The target is a NIPSNAP domain-containing protein from Thermobacillus, or possibly one domain of it: MFICFAEYRIAEENRERYLELMARLRPSYPMVYLYEGTDQPGLFVEVWEAGTREEAERLRAMRLAPDSPWNPVNRLASGTVRMWMFHSV

The starting binder is a nanobody, numbered sequentially along its chain: EVQLQASGGGLVQAGGSLRLSCAASGSIRYVQSMAWYRQSPGKERELVAKSSFLFTYYADSVKGRFTISNDAAKNTVDLQMNSLKPEDTAVYYCNARVKLRGAPLGQFYEVWGQGTQVTVSS

Computed backbone of the complex, before any changes:
């Protein structure tokens, strides 16, 4: 099994806007699991569940594409949003 | 438990059309992919069309004639079959890979529907 992983900070002033955006996006992306750092408020992690390597590659490419529906998330995040692929061991 | 219900088969003359439908029911968090396979007597089951979130596949023998579509809200997939040929005669099976509610991350369940007969007469 495979996942895609992205980690970024959302400044407190953008928190409400970010959570509203995620509420609009997530129903269309049920493979996404969202977390906030237990000891690091404002640090968010996206975990994208994939059934195959090819699916993980497609999900990562879509998430980072210039025309991604997720680009408003990138604009709220501090720094550049990057995404890595992992597999279970 | 998860079940797939297929419908829409039947007898049609060559050049005709049929629409197959498959609905998934049960404790499903989401459907990762849905597909149609077919099997003619004496032949192996073959993938006809597959729909997943970012990918659609058609076998070469059906490209331009068949269209797969899904409705994620209803967990259904349809196969519109146009310009049918006698060679399309087969039992058609729907297949789904689903994420069950409560399943560990990365764990998917594969389920098969009952076949539905499609017969294309010349």
């Amino acid at each position: 099994m495979f996942i895609c992983f992205a980690e970024y900070r959302i400044a407190e002033e953008n928190r409400e806007r970010y959570l509203e955006l995620m509420a609009r996006l997530r129903p269309s992306y049920p493979m996404v699991y969202l977390y906030e750092g237990t000891d690091q408020p404002g640090l968010f992690v996206e975990v994208w569940e994939a059934g195959t390597r090819e699916e993980a590659e497609r999900l990562r490419a879509m998430r980072l594409a210039p025309d991604s529906p997720w680009n408003p998330v990138n604009r709220l995040a501090s720094g550049t949003v990057r995404m890595w692929m992992f597999h279970s061991v | 438990e998860v079940q797939l219900q297929a419908s829409g088969g039947g007898l049609v003359q060559a050049g005709g059309s049929l629409r197959l439908s498959c609905a998934a029911s049960g404790s499903i968090r989401y459907v990762q992919s849905m597909a149609w396979y077919r099997q003619s007597p004496g032949k192996e089951r073959e993938l006809v069309a597959k729909s997943s979130f970012l990918f659609t596949y058609y076998a070469d023998s059906v490209k331009g004639r068949f269209t797969i579509s899904n409705d994620a809200a209803k967990n259904t997939v349809d196969l519109q079959m146009n310009s049918l040929k006698p060679e399309d005669t087969a039992v058609y099976y729907c297949n789904a890979r689903v994420k069950l509610r409560g399943a560990p991350l990365g764990q998917f369940y594969e389920v098969w529907g009952q076949g539905t007969q499609v017969t294309v007469s010349s």

All structures here are computer models of the two proteins together, so every binding outcome is a prediction rather than a measurement.

What happens with G106Q, in the binder's CDR3? The mutant is predicted to bind more weakly. Glycine forms a backbone hydrogen bond with the target's E49. Glutamine keeps it, rests against target M1 and I3, and hydrogen-bonds to the backbone of target F2. Despite these additions, the binder's K99 loses its close fit against E49, so making room for a side chain may disturb the loop. The starting design remains the current lead.

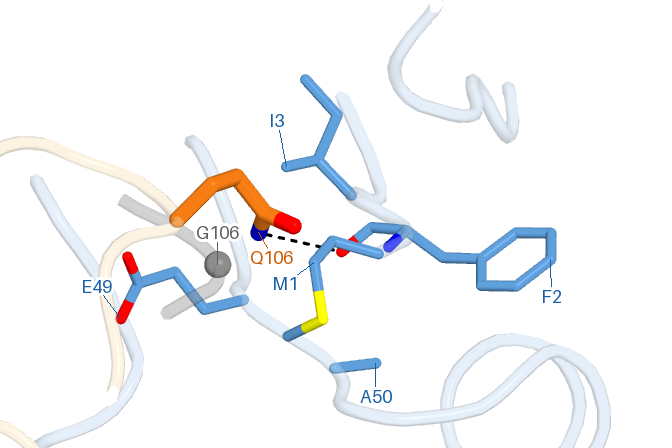
G106Q near target M1, F2, I3 and E49, with the old side chain in gray, the new one in orange and target residues in blue. Each close-up shows one of several predicted models, with close polar atoms joined by dashes; the text follows the consensus of the predictions, so the two can differ.

How does the binder fare with Y30F in CDR1 and P104L in CDR3? It is a much poorer predicted binder, and cannot be placed reliably on the target. Y30 normally lies against the target's P30 and M31 and hydrogen-bonds to its E49, whereas P104 only grazes E49. Phenylalanine lacks tyrosine's hydroxyl, and removing proline can loosen a loop, so either replacement could be responsible.

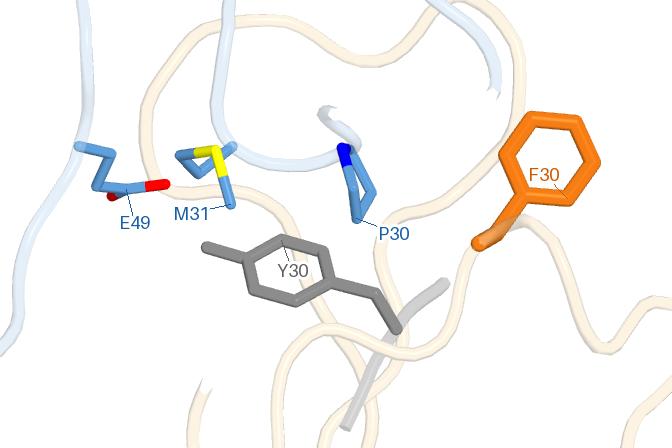
Y30F with target P30, M31 and E49.

What about F53L in CDR2, with R97M and F108G in CDR3? These are predicted to impair binding severely, leaving no trustworthy model of the complex. In the current lead, F53 sits against target Y29, M31 and L59, F108 covers target E49, and R97 just brushes target G51. The mutant gives up both aromatic rings and a positive charge at once, so their costs cannot be separated.

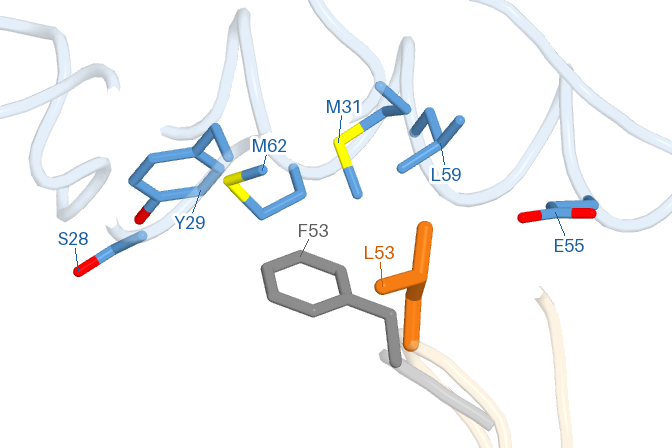
F53L overlaid on the earlier design's pose, near target Y29, M31 and L59.

What do R29W and Y30T in CDR1 do alongside P104K? The mutant is predicted to bind far more weakly, and its position is uncertain. The binder's R29 ordinarily leans on target Y33 and hydrogen-bonds to the backbone of target P30. Tryptophan cannot copy arginine's flexible reach, and threonine is probably too short to bond with target E49 as Y30 does. The lost proline may also contribute.

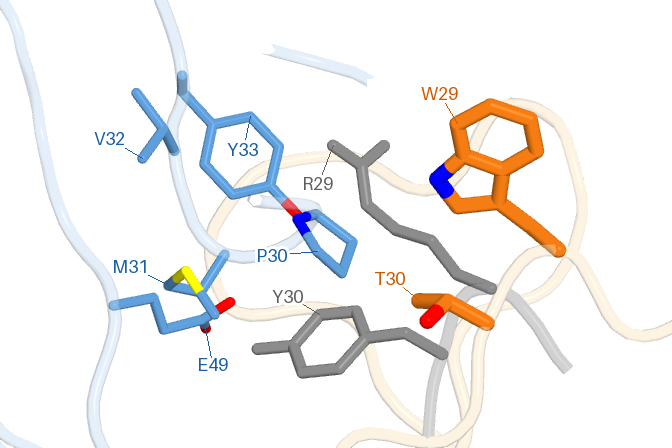
Y30T and R29W near target P30, M31, Y33 and E49.

How does L54Y in CDR2 combine with K99A and L105Y in CDR3? The modelled interface deteriorates sharply, with no dependable arrangement emerging. L54 normally lies along a target helix at R58, L59 and M62, and L105 nestles among target M1, I3, Y33, V47 and E49. Tyrosine adds bulk in both places, while alanine removes the salt bridge between K99 and target E49.

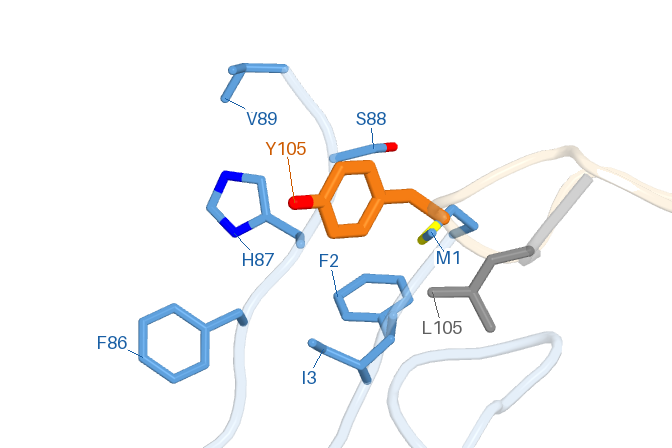
L105Y superimposed on the earlier design's pose, near target M1, F2 and I3.

What comes of R29I, Y30L and Q32K, all in CDR1? They are predicted to weaken binding greatly, and the complex cannot be modelled with confidence. The original residues hydrogen-bond to the target's P30 backbone, E49 and E55, respectively. Isoleucine and leucine side chains cannot form such bonds, and if lysine gains anything from the acidic E55, it appears insufficient.

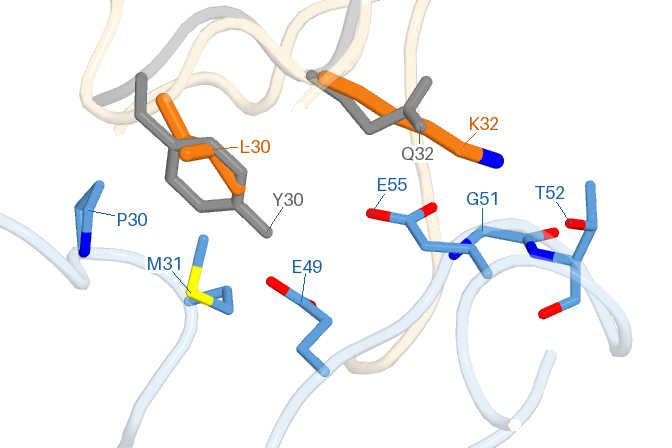
Y30L and Q32K laid onto the earlier design's pose, with target P30, M31, E49 and E55.

What does L105Y do on its own? It makes a far poorer predicted binder, again without a reliable placement. This replacement is therefore enough to upset the model, whatever L54Y and K99A added earlier. Leucine occupies a largely nonpolar patch around the target's I3, Y33 and V47, where a long, rigid ring with a polar tip plausibly does not fit.

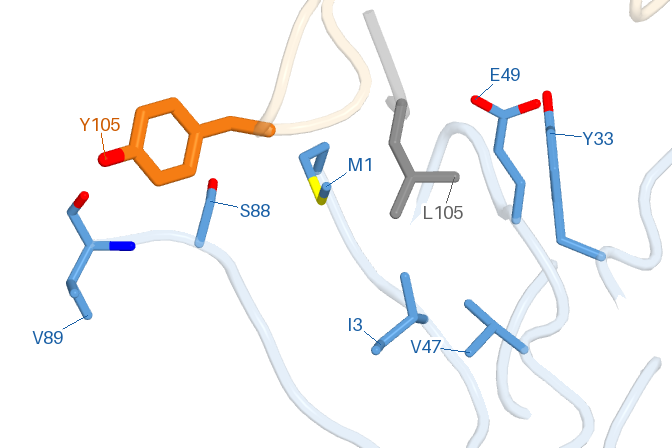
L105Y overlaid on the earlier design's pose, among target M1, I3, Y33, V47 and E49.

What is the effect of F55E in CDR2? Predicted binding is essentially unchanged. Phenylalanine lies against the target's R58, and glutamate keeps that contact while adding a salt bridge. The charge pair may simply repay the loss of the ring, since arginine can partner either kind of side chain. The starting design stays the current lead.

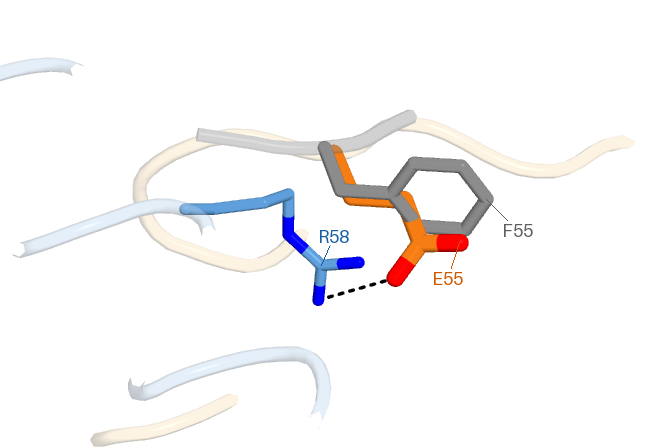
F55E beside target R58.

And Q32N, in CDR1? This mutant is predicted to bind more tightly. Asparagine is one carbon shorter than glutamine but preserves the hydrogen bond to the target's E55, and the binder's R97 now forms a salt bridge with that same glutamate. The shorter amide may leave room for the arginine to approach. Q32N is carried forward in the new current lead.

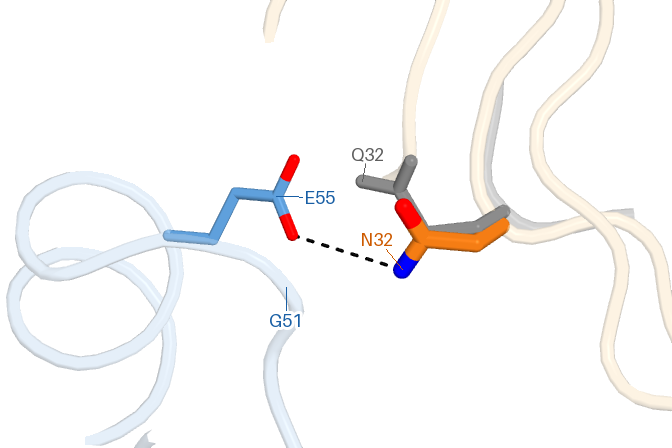
Q32N with target G51 and E55.

How does this design respond to L54E in CDR2? It is about equally good as a predicted binder. Leucine touches target R58, L59 and M62, whereas glutamate makes no lasting contact. Meanwhile, the target's E55 exchanges its hydrogen bond with binder N32 for one with S52 and a salt bridge with K50. That rearrangement may offset the lost nonpolar contact, and the replacement is not kept.

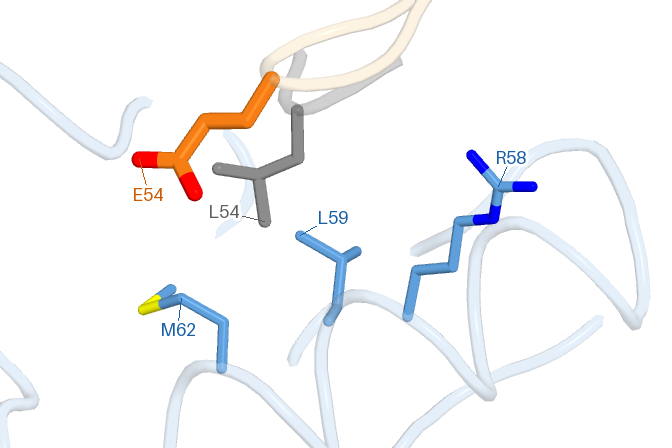
L54E near target R58, L59 and M62.

What follows from F55D in CDR2 together with F108D in CDR3? The pair is predicted to impair binding substantially. The binder's D55 forms a salt bridge with target R58, but D108 abandons the surface that phenylalanine covers at target E49, A50 and G51. The binder's R97 also loses its bridge to target E55, and K99 fits less closely against E49. Since an acid at position 55 was tolerated before, suspicion falls on the new negative charge near E49, though F108D is not tested alone.

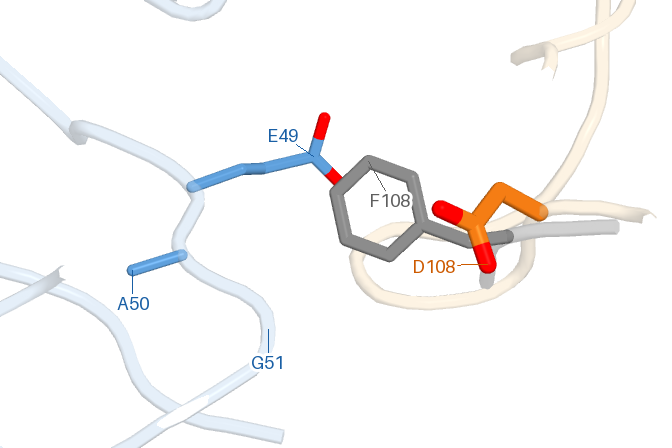
F108D with target E49, A50 and G51.

What if F53Y, K99R and L105F are made together? The mutant is predicted to bind much more weakly, and finds no convincing position on the target. Each replacement looks conservative, yet each enlarges an interface residue. Tyrosine brings a hydroxyl toward target Y29, M31 and L59, arginine reshapes the charged partner of target E49, and phenylalanine may crowd target Y33 and V47.

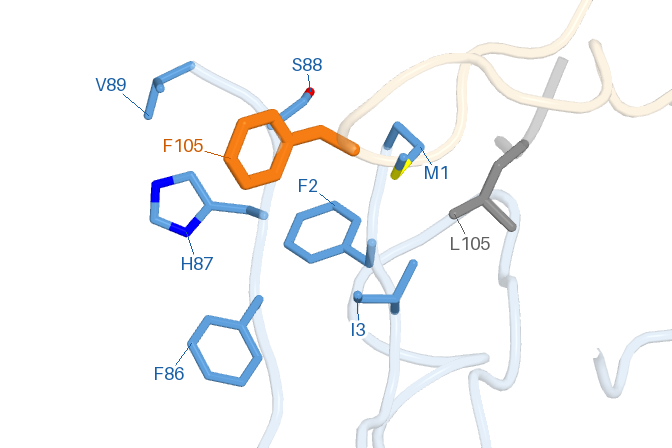
L105F superimposed on the earlier design's pose, near target M1, F2 and I3.

How do F53W and L105F perform as a pair? The modelled interface deteriorates markedly. Both residues retain their predecessors' contacts, with the binder's W53 also reaching target M62 and its F105 also reaching target I3. The contacts do not explain the outcome, although strain from the larger rings is possible. Touching more of the target need not mean fitting it better.

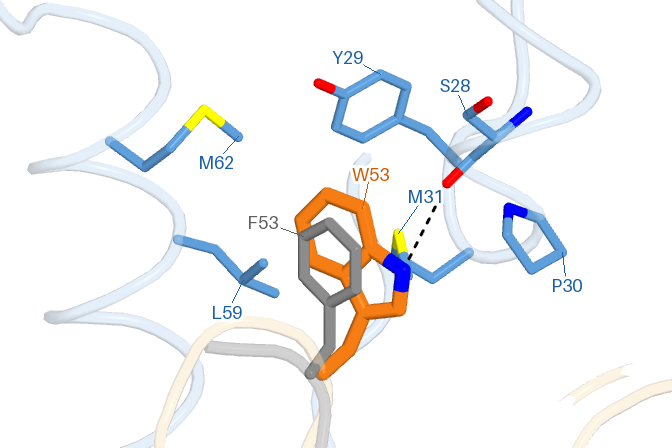
F53W among target Y29, M31, L59 and M62.

What happens with Y30G, F53L and R97K? Together they are predicted to weaken binding drastically, and the binder's placement becomes unreliable. Glycine removes the ring that meets target P30, M31 and E49, leucine offers less surface to target Y29, M31 and L59, and lysine may not reproduce R97's bridge to target E55. Every mutant so far that alters the binder's Y30 fares badly, though always with other replacements present.

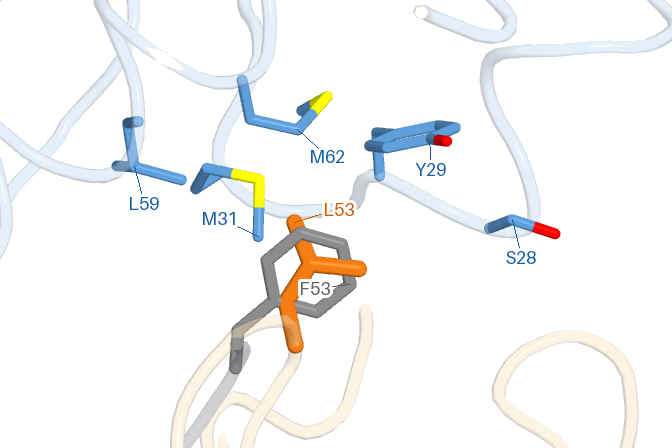
F53L near target Y29, M31 and L59.

And the combination of R29G, F53R and L105V? This is a much poorer predicted binder, with no well-defined complex. Glycine forfeits R29's hydrogen bonds to the target's P30 backbone and Y33. Arginine brings a charge to the nonpolar patch around target M31 and L59, and valine shortens the reach toward target Y33 and V47. Any of these could matter.

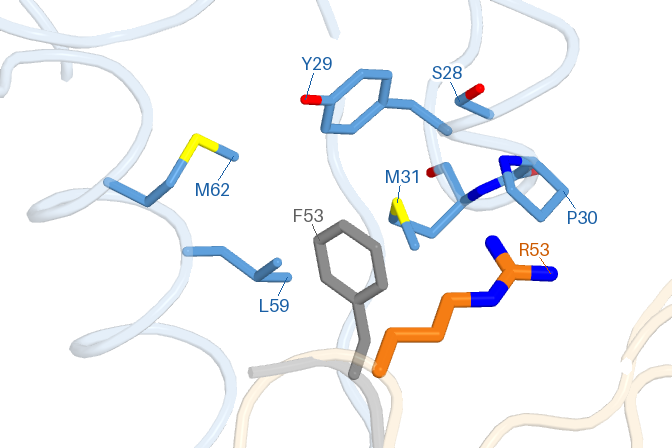
F53R laid onto the earlier design's pose, near target Y29, M31 and L59.

What does G106L do in CDR3? It is predicted to impair binding. Leucine preserves the backbone hydrogen bond to target E49 and adds contact with target M1, I3 and E49. Across the interface, target E55 loses its bond to binder N32 and gains a salt bridge with K50. With both a polar and a nonpolar replacement falling short, glycine's small size or backbone freedom seems to be what counts.

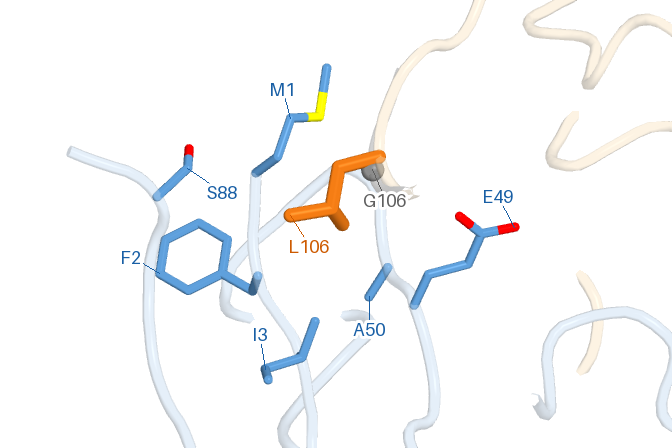
G106L with target M1, I3 and E49.

How do F55Y in CDR2 and L105I in CDR3 work together? The modelled interface improves. Tyrosine rests against target R58 just as phenylalanine does, while isoleucine keeps leucine's contact with target Y33 but not those with V47 and E49. These contacts do not account for the gain, and neither replacement can be credited alone, although isoleucine avoids the bulk of the aromatics tried there. Both join Q32N in the current lead.

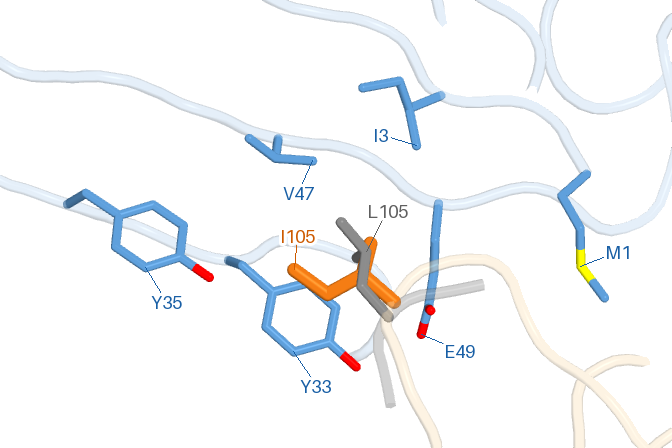
L105I near target Y33, V47 and E49.

What about F53I, L54I and Y57D, all in CDR2? This set is predicted to strengthen binding. Position 53 shifts from target Y29, M31 and L59 to P30 and M31. Position 54, which touches only target M62 in the current lead, now also meets Y29, R58 and L59, so the isoleucines seem to share out the nonpolar patch. The binder's Y57 has no stable contact, whereas D57 forms a salt bridge with target R58. The set comes out ahead even though D57 lies near the like-charged target E54 and binder R97 loses its bridge to target E55. All three replacements are kept, with their individual contributions unknown.

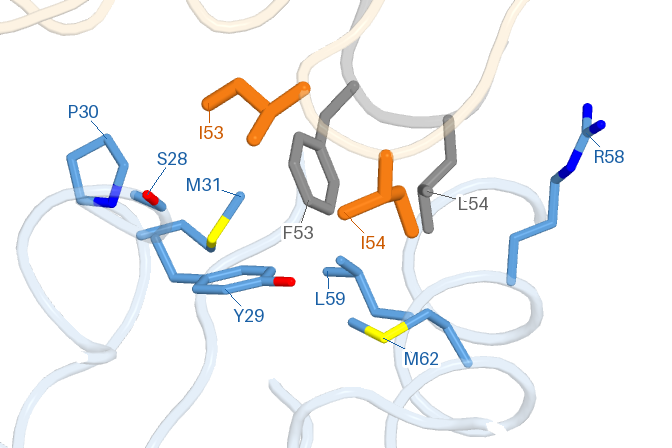
F53I and L54I among target Y29, P30, M31, R58, L59 and M62.

What results from Y55K in CDR2 with K99E in CDR3? The mutant is predicted to bind far more weakly, and no credible complex forms in the model. Lysine replaces the ring beside the target's positive R58, while glutamate replaces the salt-bridge partner of its negative E49. Repulsion is plausible at both sites, and neither replacement is retained.

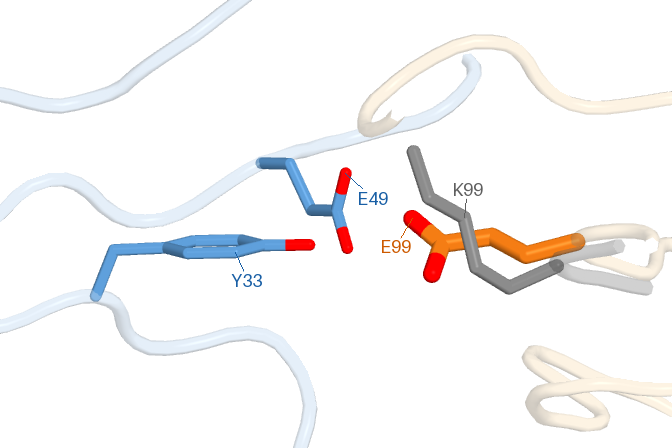
K99E overlaid on the earlier design's pose, with target Y33 and E49.

The best design overall carries Q32N, F53I, L54I, F55Y, Y57D and L105I. It is a far better predicted binder than the starting nanobody, and its interface is modelled with confidence: EVQLQASGGGLVQAGGSLRLSCAASGSIRYVNSMAWYRQSPGKERELVAKSSIIYTDYADSVKGRFTISNDAAKNTVDLQMNSLKPEDTAVYYCNARVKLRGAPIGQFYEVWGQGTQVTVSS

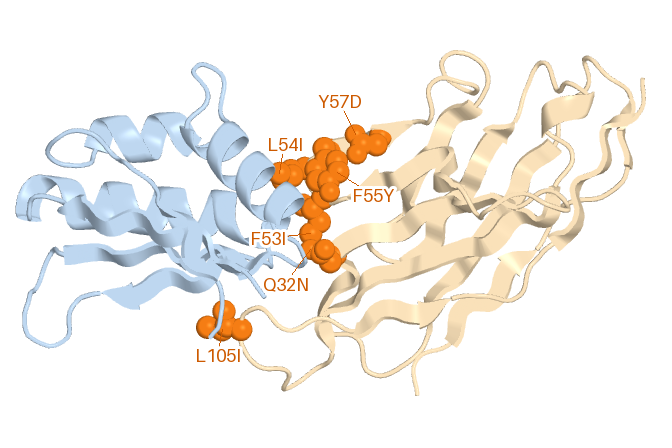
The whole final complex, with the target in pale blue, the binder in pale orange and side chains that differ from the start as orange spheres.

For this target, the predictions favor a binder that surrounds E49 with complementary partners. In the final design, the binder's R29 and K99 supply positive charges, Y30 a hydrogen bond, G106 a backbone hydrogen bond and F108 an aromatic cover. R29 and Y30 also tie CDR1 to the target's P30, M31 and Y33. Support for G106 comes from single replacements, while that for the others comes from combined ones.

The target's nonpolar patches appear to suit medium-sized aliphatic side chains, with isoleucines at binder positions 53 and 54 against Y29, P30, M31, L59 and M62, and another at 105 against Y33. The models also favor a short amide at binder position 32 for target E55. Target R58 accepts a ring or glutamate at position 55, and pairs with aspartate at 57.

The predictions argue against adding a side chain at binder position 106 or placing tyrosine at 105. More tentatively, they disfavor phenylalanine at 105, larger or charged residues at 53, removal of the CDR1 hydrogen bonds, and like charges facing the target's E49 or R58.